# Designing a minibinder for a LytTR family regulator

The target is a LytTR family transcriptional regulator from Dyadobacter luteus, possibly just one domain of it. The site spans strands and neighbouring loops, where tyrosines and a leucine lie among charged side chains.

Target sequence: MGRTIFLSPDMITFMEGEGNYTYIYTTSGKKYLVSKTLKSLAMNLDSDFVRVHKSYLVNTKYVVERIEEERTLKMSCGKEVSISRRKMKEITGILDHADISATA

Starting binder, 89 residues: MSLRRKELYKLFMYYDSFMRTAANALDGPIEEVNYYSDIGKLVKSKLKSLGYTDDDLQEAYDYIEKNNINVPSDKKTEEEVEAVKKLVQ

This is the structural model for those sequences.
Amino acid sequence: MGRTIFLSPDMITFMEGEGNYTYIYTTSGKKYLVSKTLKSLAMNLDSDFVRVHKSYLVNTKYVVERIEEERTLKMSCGKEVSISRRKMKEITGILDHADISATA
Amino acid sequence: MSLRRKELYKLFMYYDSFMRTAANALDGPIEEVNYYSDIGKLVKSKLKSLGYTDDDLQEAYDYIEKNNINVPSDKKTEEEVEAVKKLVQ
Repeated sequence: MGRTIFLSPDMITFMEGEGNYTYIYTTSGKKYLVSKTLKSLAMNLDSDFVRVHKSYLVNTKYVVERIEEERTLKMSCGKEVSISRRKMKEITGILDHADISATA
Repeated sequence: MSLRRKELYKLFMYYDSFMRTAANALDGPIEEVNYYSDIGKLVKSKLKSLGYTDDDLQEAYDYIEKNNINVPSDKKTEEEVEAVKKLVQ
């Protein structure tokens, strides 16, 4: 059983699943590992969080670049996150709506 | 229990133990989280190289939880770390 932490969703850039554990990447650059599955954590997050890969849940507020030919998102924290091939079309549509306001 | 299942559960315990140690490093430096979780992932990689699937790993996790098996989560000594690294070479 991991320790309890309190993180505002606005602090989270993305999450990375690792079996029954999840890494949480934050805007401050801190990285946490919690003993909860990505699926379990996703249940309590709003629609700004998008599951782009079996292992990645991204906060769309913090996507800064889309590298479509590599199926990759660059996050504001500097990390690159892969988009699954199957989900690419769906994710592109979602990001186009969010990215319209953030392209500048 | 088969010898293959004994191997799976033994190696999975090392993996899970290091992951729990990494999770307990919440107030420590981020390098400590990475250090322990990276060693845990080496054990997971070894399990995969031996042919174990994600379903096998989930079976081991469920077995541990169902039977309330204690998985050590305290900090590891340098000797424990090196022993596990050698085990998974």

Every structure and binding effect described here is a computational prediction, not a measurement.

The binder starts by touching the target with three helices and a loop. Each candidate is compared with the parent sequence, the best design so far. Residues belong to the binder unless labelled as the target's.

## 1. L26D+K48F

Is L26D+K48F predicted to bind more tightly than the parent sequence?

Result: No, far less tightly. Loop residue Leu26 packs against target Arg3, Ile5 and Tyr32, while Lys48 in helix 2 has no lasting contact. The candidate finds no reliable pose. Aspartate may suit that partly greasy patch poorly, but either mutation could be responsible.

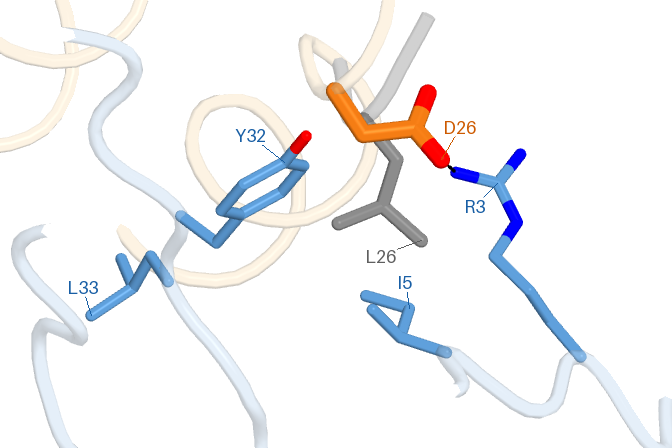
L26D beside target Arg3, Ile5, Tyr32 and Leu33, with the old side chain gray, the new one orange and target residues blue. These views use one predicted model apiece and draw its polar contacts as dashes; a bond that most other predictions lack is treated as absent in the text.

## 2. Q58M+Y61L

Would Q58M+Y61L make predicted binding worse or better?

Result: Much worse. In helix 3, Gln58 hydrogen-bonds to target Asn20 and Tyr61 rests against it. With two nonpolar replacements, no dependable pose emerges, suggesting that this target loop prefers a polar partner, an aromatic ring or both.

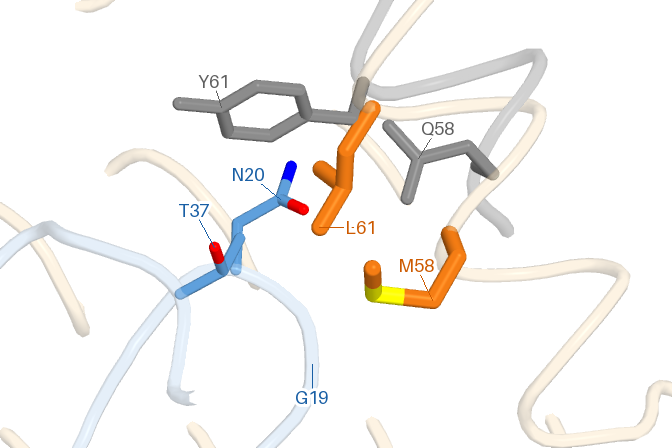
Q58M+Y61L with target Gly19, Asn20 and Thr37.

## 3. Y15T+Q58H

What is the computed verdict on Y15T+Q58H?

Result: Unfavorable, with far weaker binding. Tyr15 in helix 1 hydrogen-bonds to target Glu18, and Gln58 to target Asn20. The candidate cannot be placed with confidence. Both replacements are polar, but may lack the reach or shape these sites need.

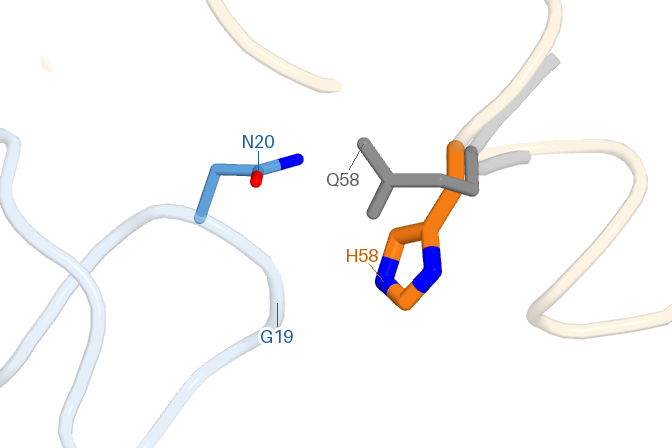
Q58H, laid onto the earlier design's pose, with target Gly19 and Asn20.

## 4. L26P+D38N

Does L26P+D38N reduce predicted binding?

Result: No, it greatly increases it. Pro26 gives up leucine's packing and only grazes target Arg3, while position 38 in helix 2 has no stable contact before or after. However, Ala23 now packs against target Leu33, and the Ala25 backbone hydrogen-bonds to target Arg3. Proline may stiffen the loop helpfully, though neither mutation is tested alone. This candidate becomes the parent sequence.

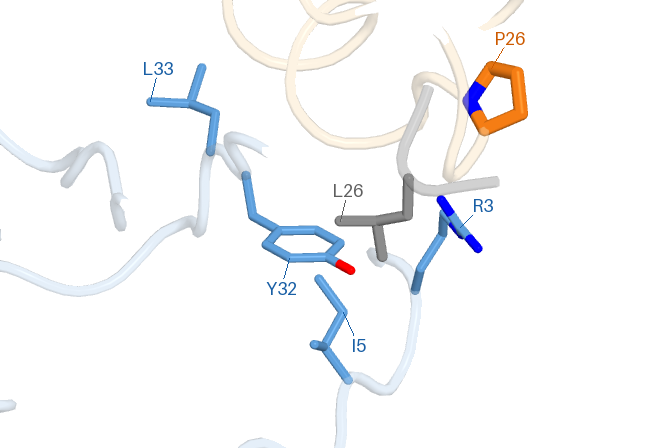
L26P with target Arg3, Ile5, Tyr32 and Leu33.

## 5. F12Y+M13E

Is the predicted binding of F12Y+M13E stronger or weaker?

Result: Neither; about equal. Both helix 1 positions start without lasting contacts. Tyr12 just brushes target Asn20 and Glu13 finds no partner, so the added polar groups seem to have little to do. The parent sequence stays.

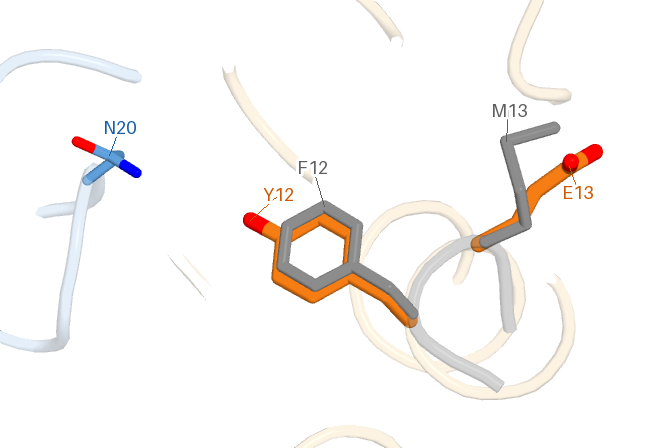
F12Y+M13E with target Asn20.

## 6. Y15V+Y61A

Suppose Y15V+Y61A were present. Would we expect a poorer binder?

Result: Yes, a much poorer one. Val15 loses the hydrogen bond to target Glu18, Ala61 hardly reaches target Asn20, and Gln58 loses its bond to that asparagine too. Small side chains apparently cannot fill in for this pair of rings.

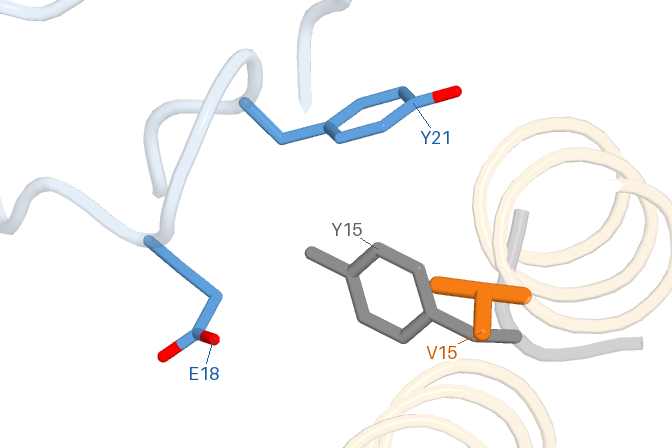
Y15V with target Glu18 and Tyr21.

## 7. L3K+P29D

Does L3K+P29D bind more tightly than the parent sequence in the model?

Result: Yes, more tightly. Position 3 in helix 1 remains out of steady contact. In the loop, Asp29 lightly touches target Lys31, where proline had no lasting contact. That lysine also gains a backbone-to-backbone hydrogen bond with Gly28 and packing from Val33. The loop may settle better, perhaps helped by opposite charges, though the credit belongs to the pair. This becomes the parent sequence.

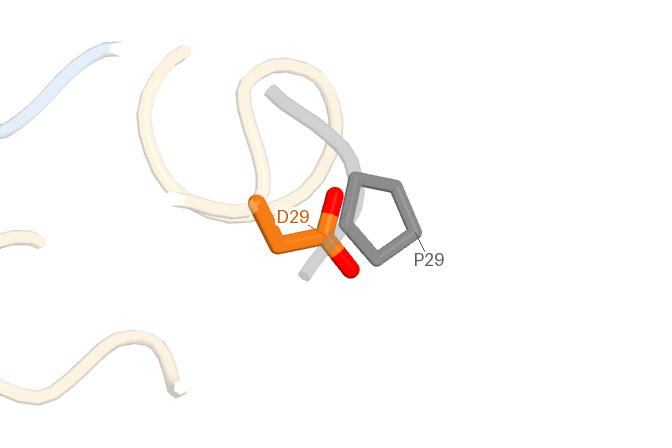
P29D, with no target residue near enough to be drawn.

## 8. A25T+K41R

Would A25T+K41R make computed binding worse or better?

Result: Neither. Loop position 25 now has no steady contact as alanine or threonine. Lys41 in helix 2 packs against target Glu18 and hydrogen-bonds to target Tyr23. Arginine keeps the packing and trades that bond for salt bridges to target Glu16 and Glu18, seemingly an even exchange. The parent sequence stays.

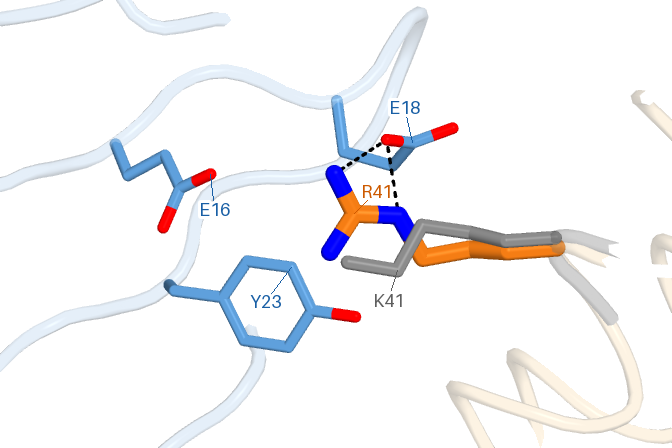
K41R with target Glu16, Glu18 and Tyr23.

## 9. R20E+N24K

What is the predicted verdict on R20E+N24K?

Result: Unfavorable, with much weaker binding. In helix 1, Arg20 grazes target Tyr21, and Asn24 grazes target Met1 and Arg3. Neither replacement holds a contact, and the binder shifts position. Such faint contacts hardly explain the loss; altered charge may contribute.

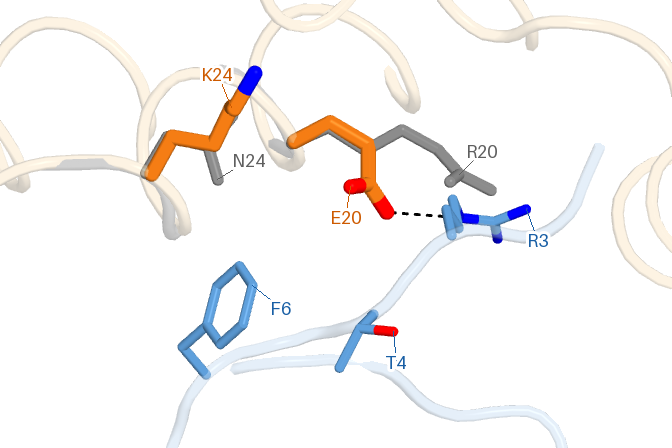
R20E+N24K, with the old binder laid onto the new pose, beside target Arg3, Thr4 and Phe6.

## 10. M19A+A23P

Does M19A+A23P reduce modelled binding?

Result: Yes, sharply. Met19 packs against target Tyr21 and Leu33, and Ala23 against the same leucine. The candidate has no trustworthy pose. Alanine probably leaves this hydrophobic patch underfilled, and proline may distort helix 1.

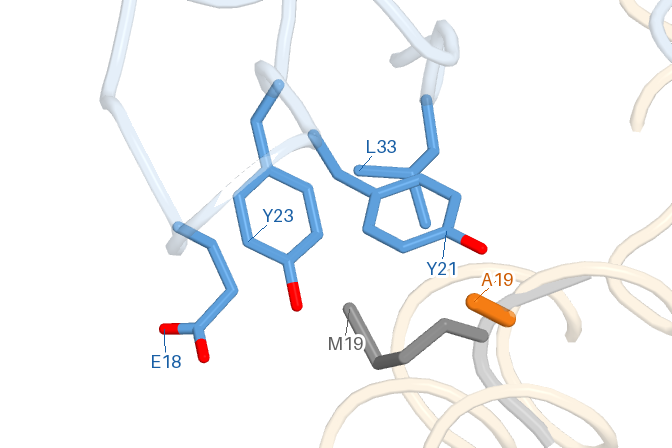
M19A, laid onto the earlier design's pose, with target Glu18, Tyr21, Tyr23 and Leu33.

## 11. M19F+R20K

Should we expect stronger or weaker binding from M19F+R20K?

Result: Neither; about equal. Phe19 keeps methionine's packing and also reaches target Glu18, while Lys20 turns a glancing contact with target Tyr21 into a hydrogen bond. Meanwhile Tyr15 loses its bond to target Glu18, and Lys41 moves its packing from that residue to target Tyr23. Gains and losses may cancel, and the parent sequence stays.

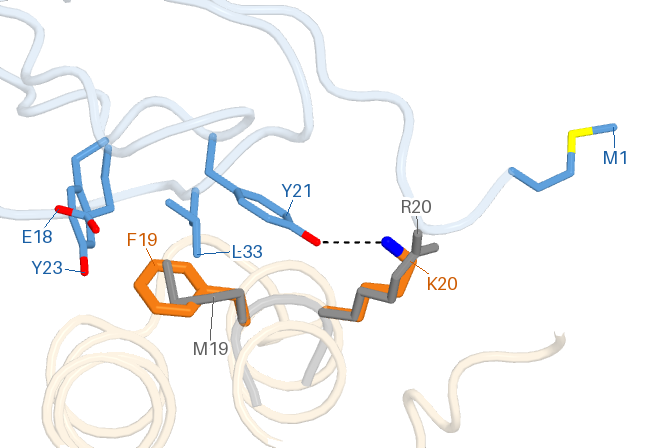
M19F+R20K with target Met1, Glu18, Tyr21, Tyr23 and Leu33.

## 12. M19F+Y61W

With M19F+Y61W present, would the model give a poorer binder?

Result: No, one about as good. Phe19 packs as in the previous candidate, with the same changes at Tyr15 and Lys41. Trp61 keeps contact with target Asn20 and adds target Tyr21. Large rings appear to fit both positions, but the pair is not carried forward.

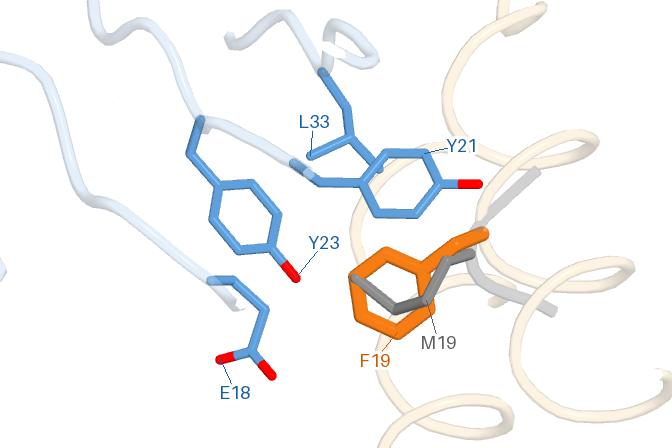
M19F with target Glu18, Tyr21, Tyr23 and Leu33.

## 13. G28A+N34Q

Is G28A+N34Q expected to bind more tightly than the parent sequence?

Result: No, far less tightly. Ala28 packs against target Tyr32 but loses glycine's backbone bond to target Lys31. In helix 2, Gln34 merely rests against that lysine, where asparagine made a hydrogen bond. Each side chain grows by one carbon, perhaps enough to spoil the bonding geometry.

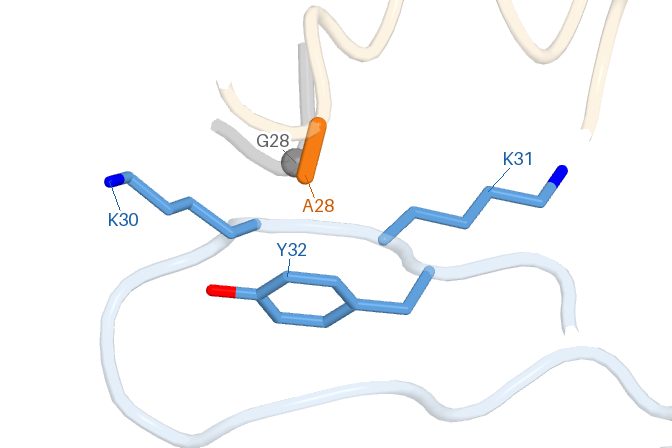
G28A with target Lys30, Lys31 and Tyr32.

## 14. P26S+K41T

Would P26S+K41T make predicted binding worse or better?

Result: Neither. Position 26 has no steady contact as proline or serine, and Thr41 gives up lysine's contacts with target Glu18 and Tyr23. Those contacts look dispensable, and proline's rigidity does not seem essential to this loop. The parent sequence stays.

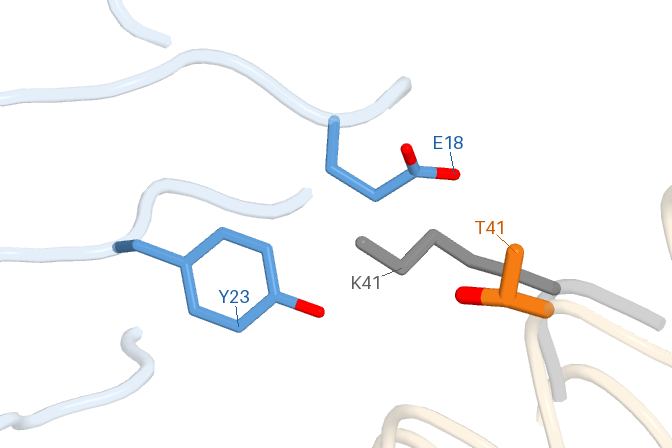
K41T with target Glu18 and Tyr23.

## 15. R20M+N34F

What is the model's verdict on R20M+N34F?

Result: Unfavorable, with far weaker binding. Met20 packs against target Tyr21, which arginine only grazed. Phe34 packs against target Tyr23, Tyr25 and Lys31 but cannot make asparagine's hydrogen bond. Met19 also loses target Leu33, and Val33 loses target Lys31. The new packing seems to displace more useful contacts.

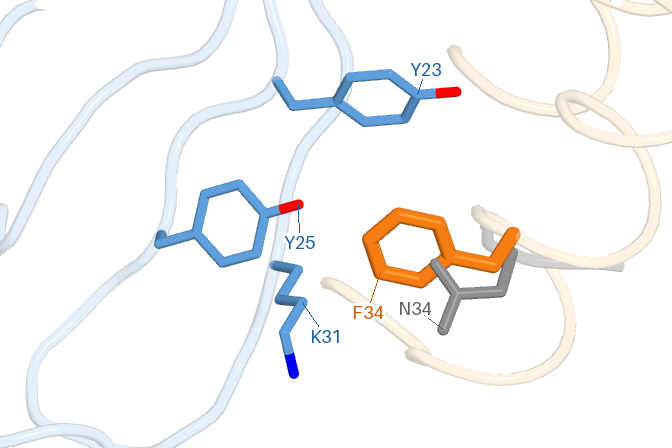
N34F with target Tyr23, Tyr25 and Lys31.

## 16. Y15W+A23M

Does Y15W+A23M reduce computed binding?

Result: No, binding holds. Trp15 replaces the hydrogen bond to target Glu18 with packing against it and target Tyr21. Met23 extends beyond target Leu33 to target Tyr21, Val34 and Ser35. Lys41 now salt-bridges to target Glu18 and packs against target Tyr23 instead. At position 15, a ring may matter more than a hydroxyl. The parent sequence stays.

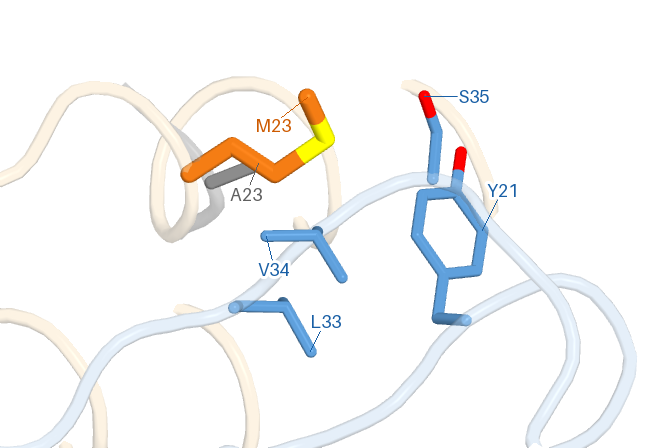
A23M with target Tyr21, Leu33, Val34 and Ser35.

## 17. V33A+Q58M

Is predicted binding stronger or weaker with V33A+Q58M?

Result: Much weaker. Val33 in helix 2 packs against target Tyr23 and Lys31, and Gln58 bonds to target Asn20. No convincing pose remains. Alanine offers less surface and methionine lacks the amide, so either could be responsible.

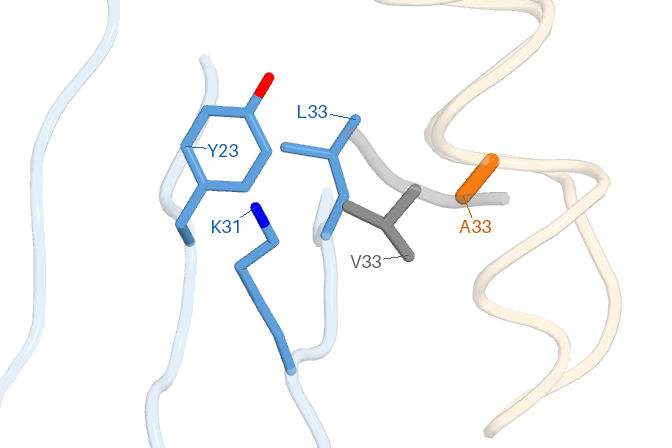
V33A with target Tyr23, Lys31 and Leu33.

## The resulting design

Candidate 7 is the best overall, carrying L3K+L26P+P29D+D38N. It has a confidently modelled interface and is predicted to bind far better than the starting binder.

Final sequence: MSKRRKELYKLFMYYDSFMRTAANAPDGDIEEVNYYSNIGKLVKSKLKSLGYTDDDLQEAYDYIEKNNINVPSDKKTEEEVEAVKKLVQ

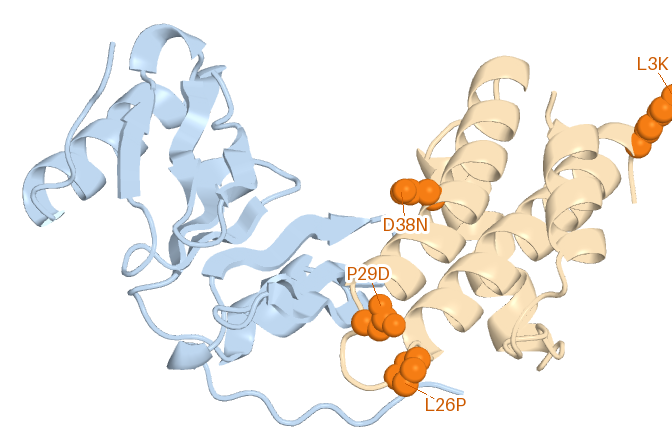
The whole final complex, with the target pale blue, the binder pale orange and side chains that differ from the start as orange spheres.

## What this target wants

Because mutations come in pairs, preferences at single positions are inferences. In helix 1, the predictions favor an aromatic residue at 15 beside target Glu18, and methionine or phenylalanine at 19 over target Tyr21 and Leu33. Position 23 accepts alanine or methionine, and 20 does best with a positive charge. In helix 3, they favor Gln58 and a large ring at 61 against target Asn20.

Around target Lys31, they favor Gly28 and Asn34 for hydrogen bonds and Val33 for packing, with Asp29 nearby. Asp16, Ile30, Ser37 and Lys44 also contact target Tyr21, Lys31, Tyr23 and Glu18, respectively, but are never varied. Position 26 accepts proline or serine, and 41 is forgiving.

The predictions argue against shrinking the rings or hydrophobic anchors, replacing Gln58, enlarging 28 or 34, and putting proline at 23. Extra contacts alone do not promise better predicted binding: both gains accompany loop mutations, with new contacts forming at neighbouring residues.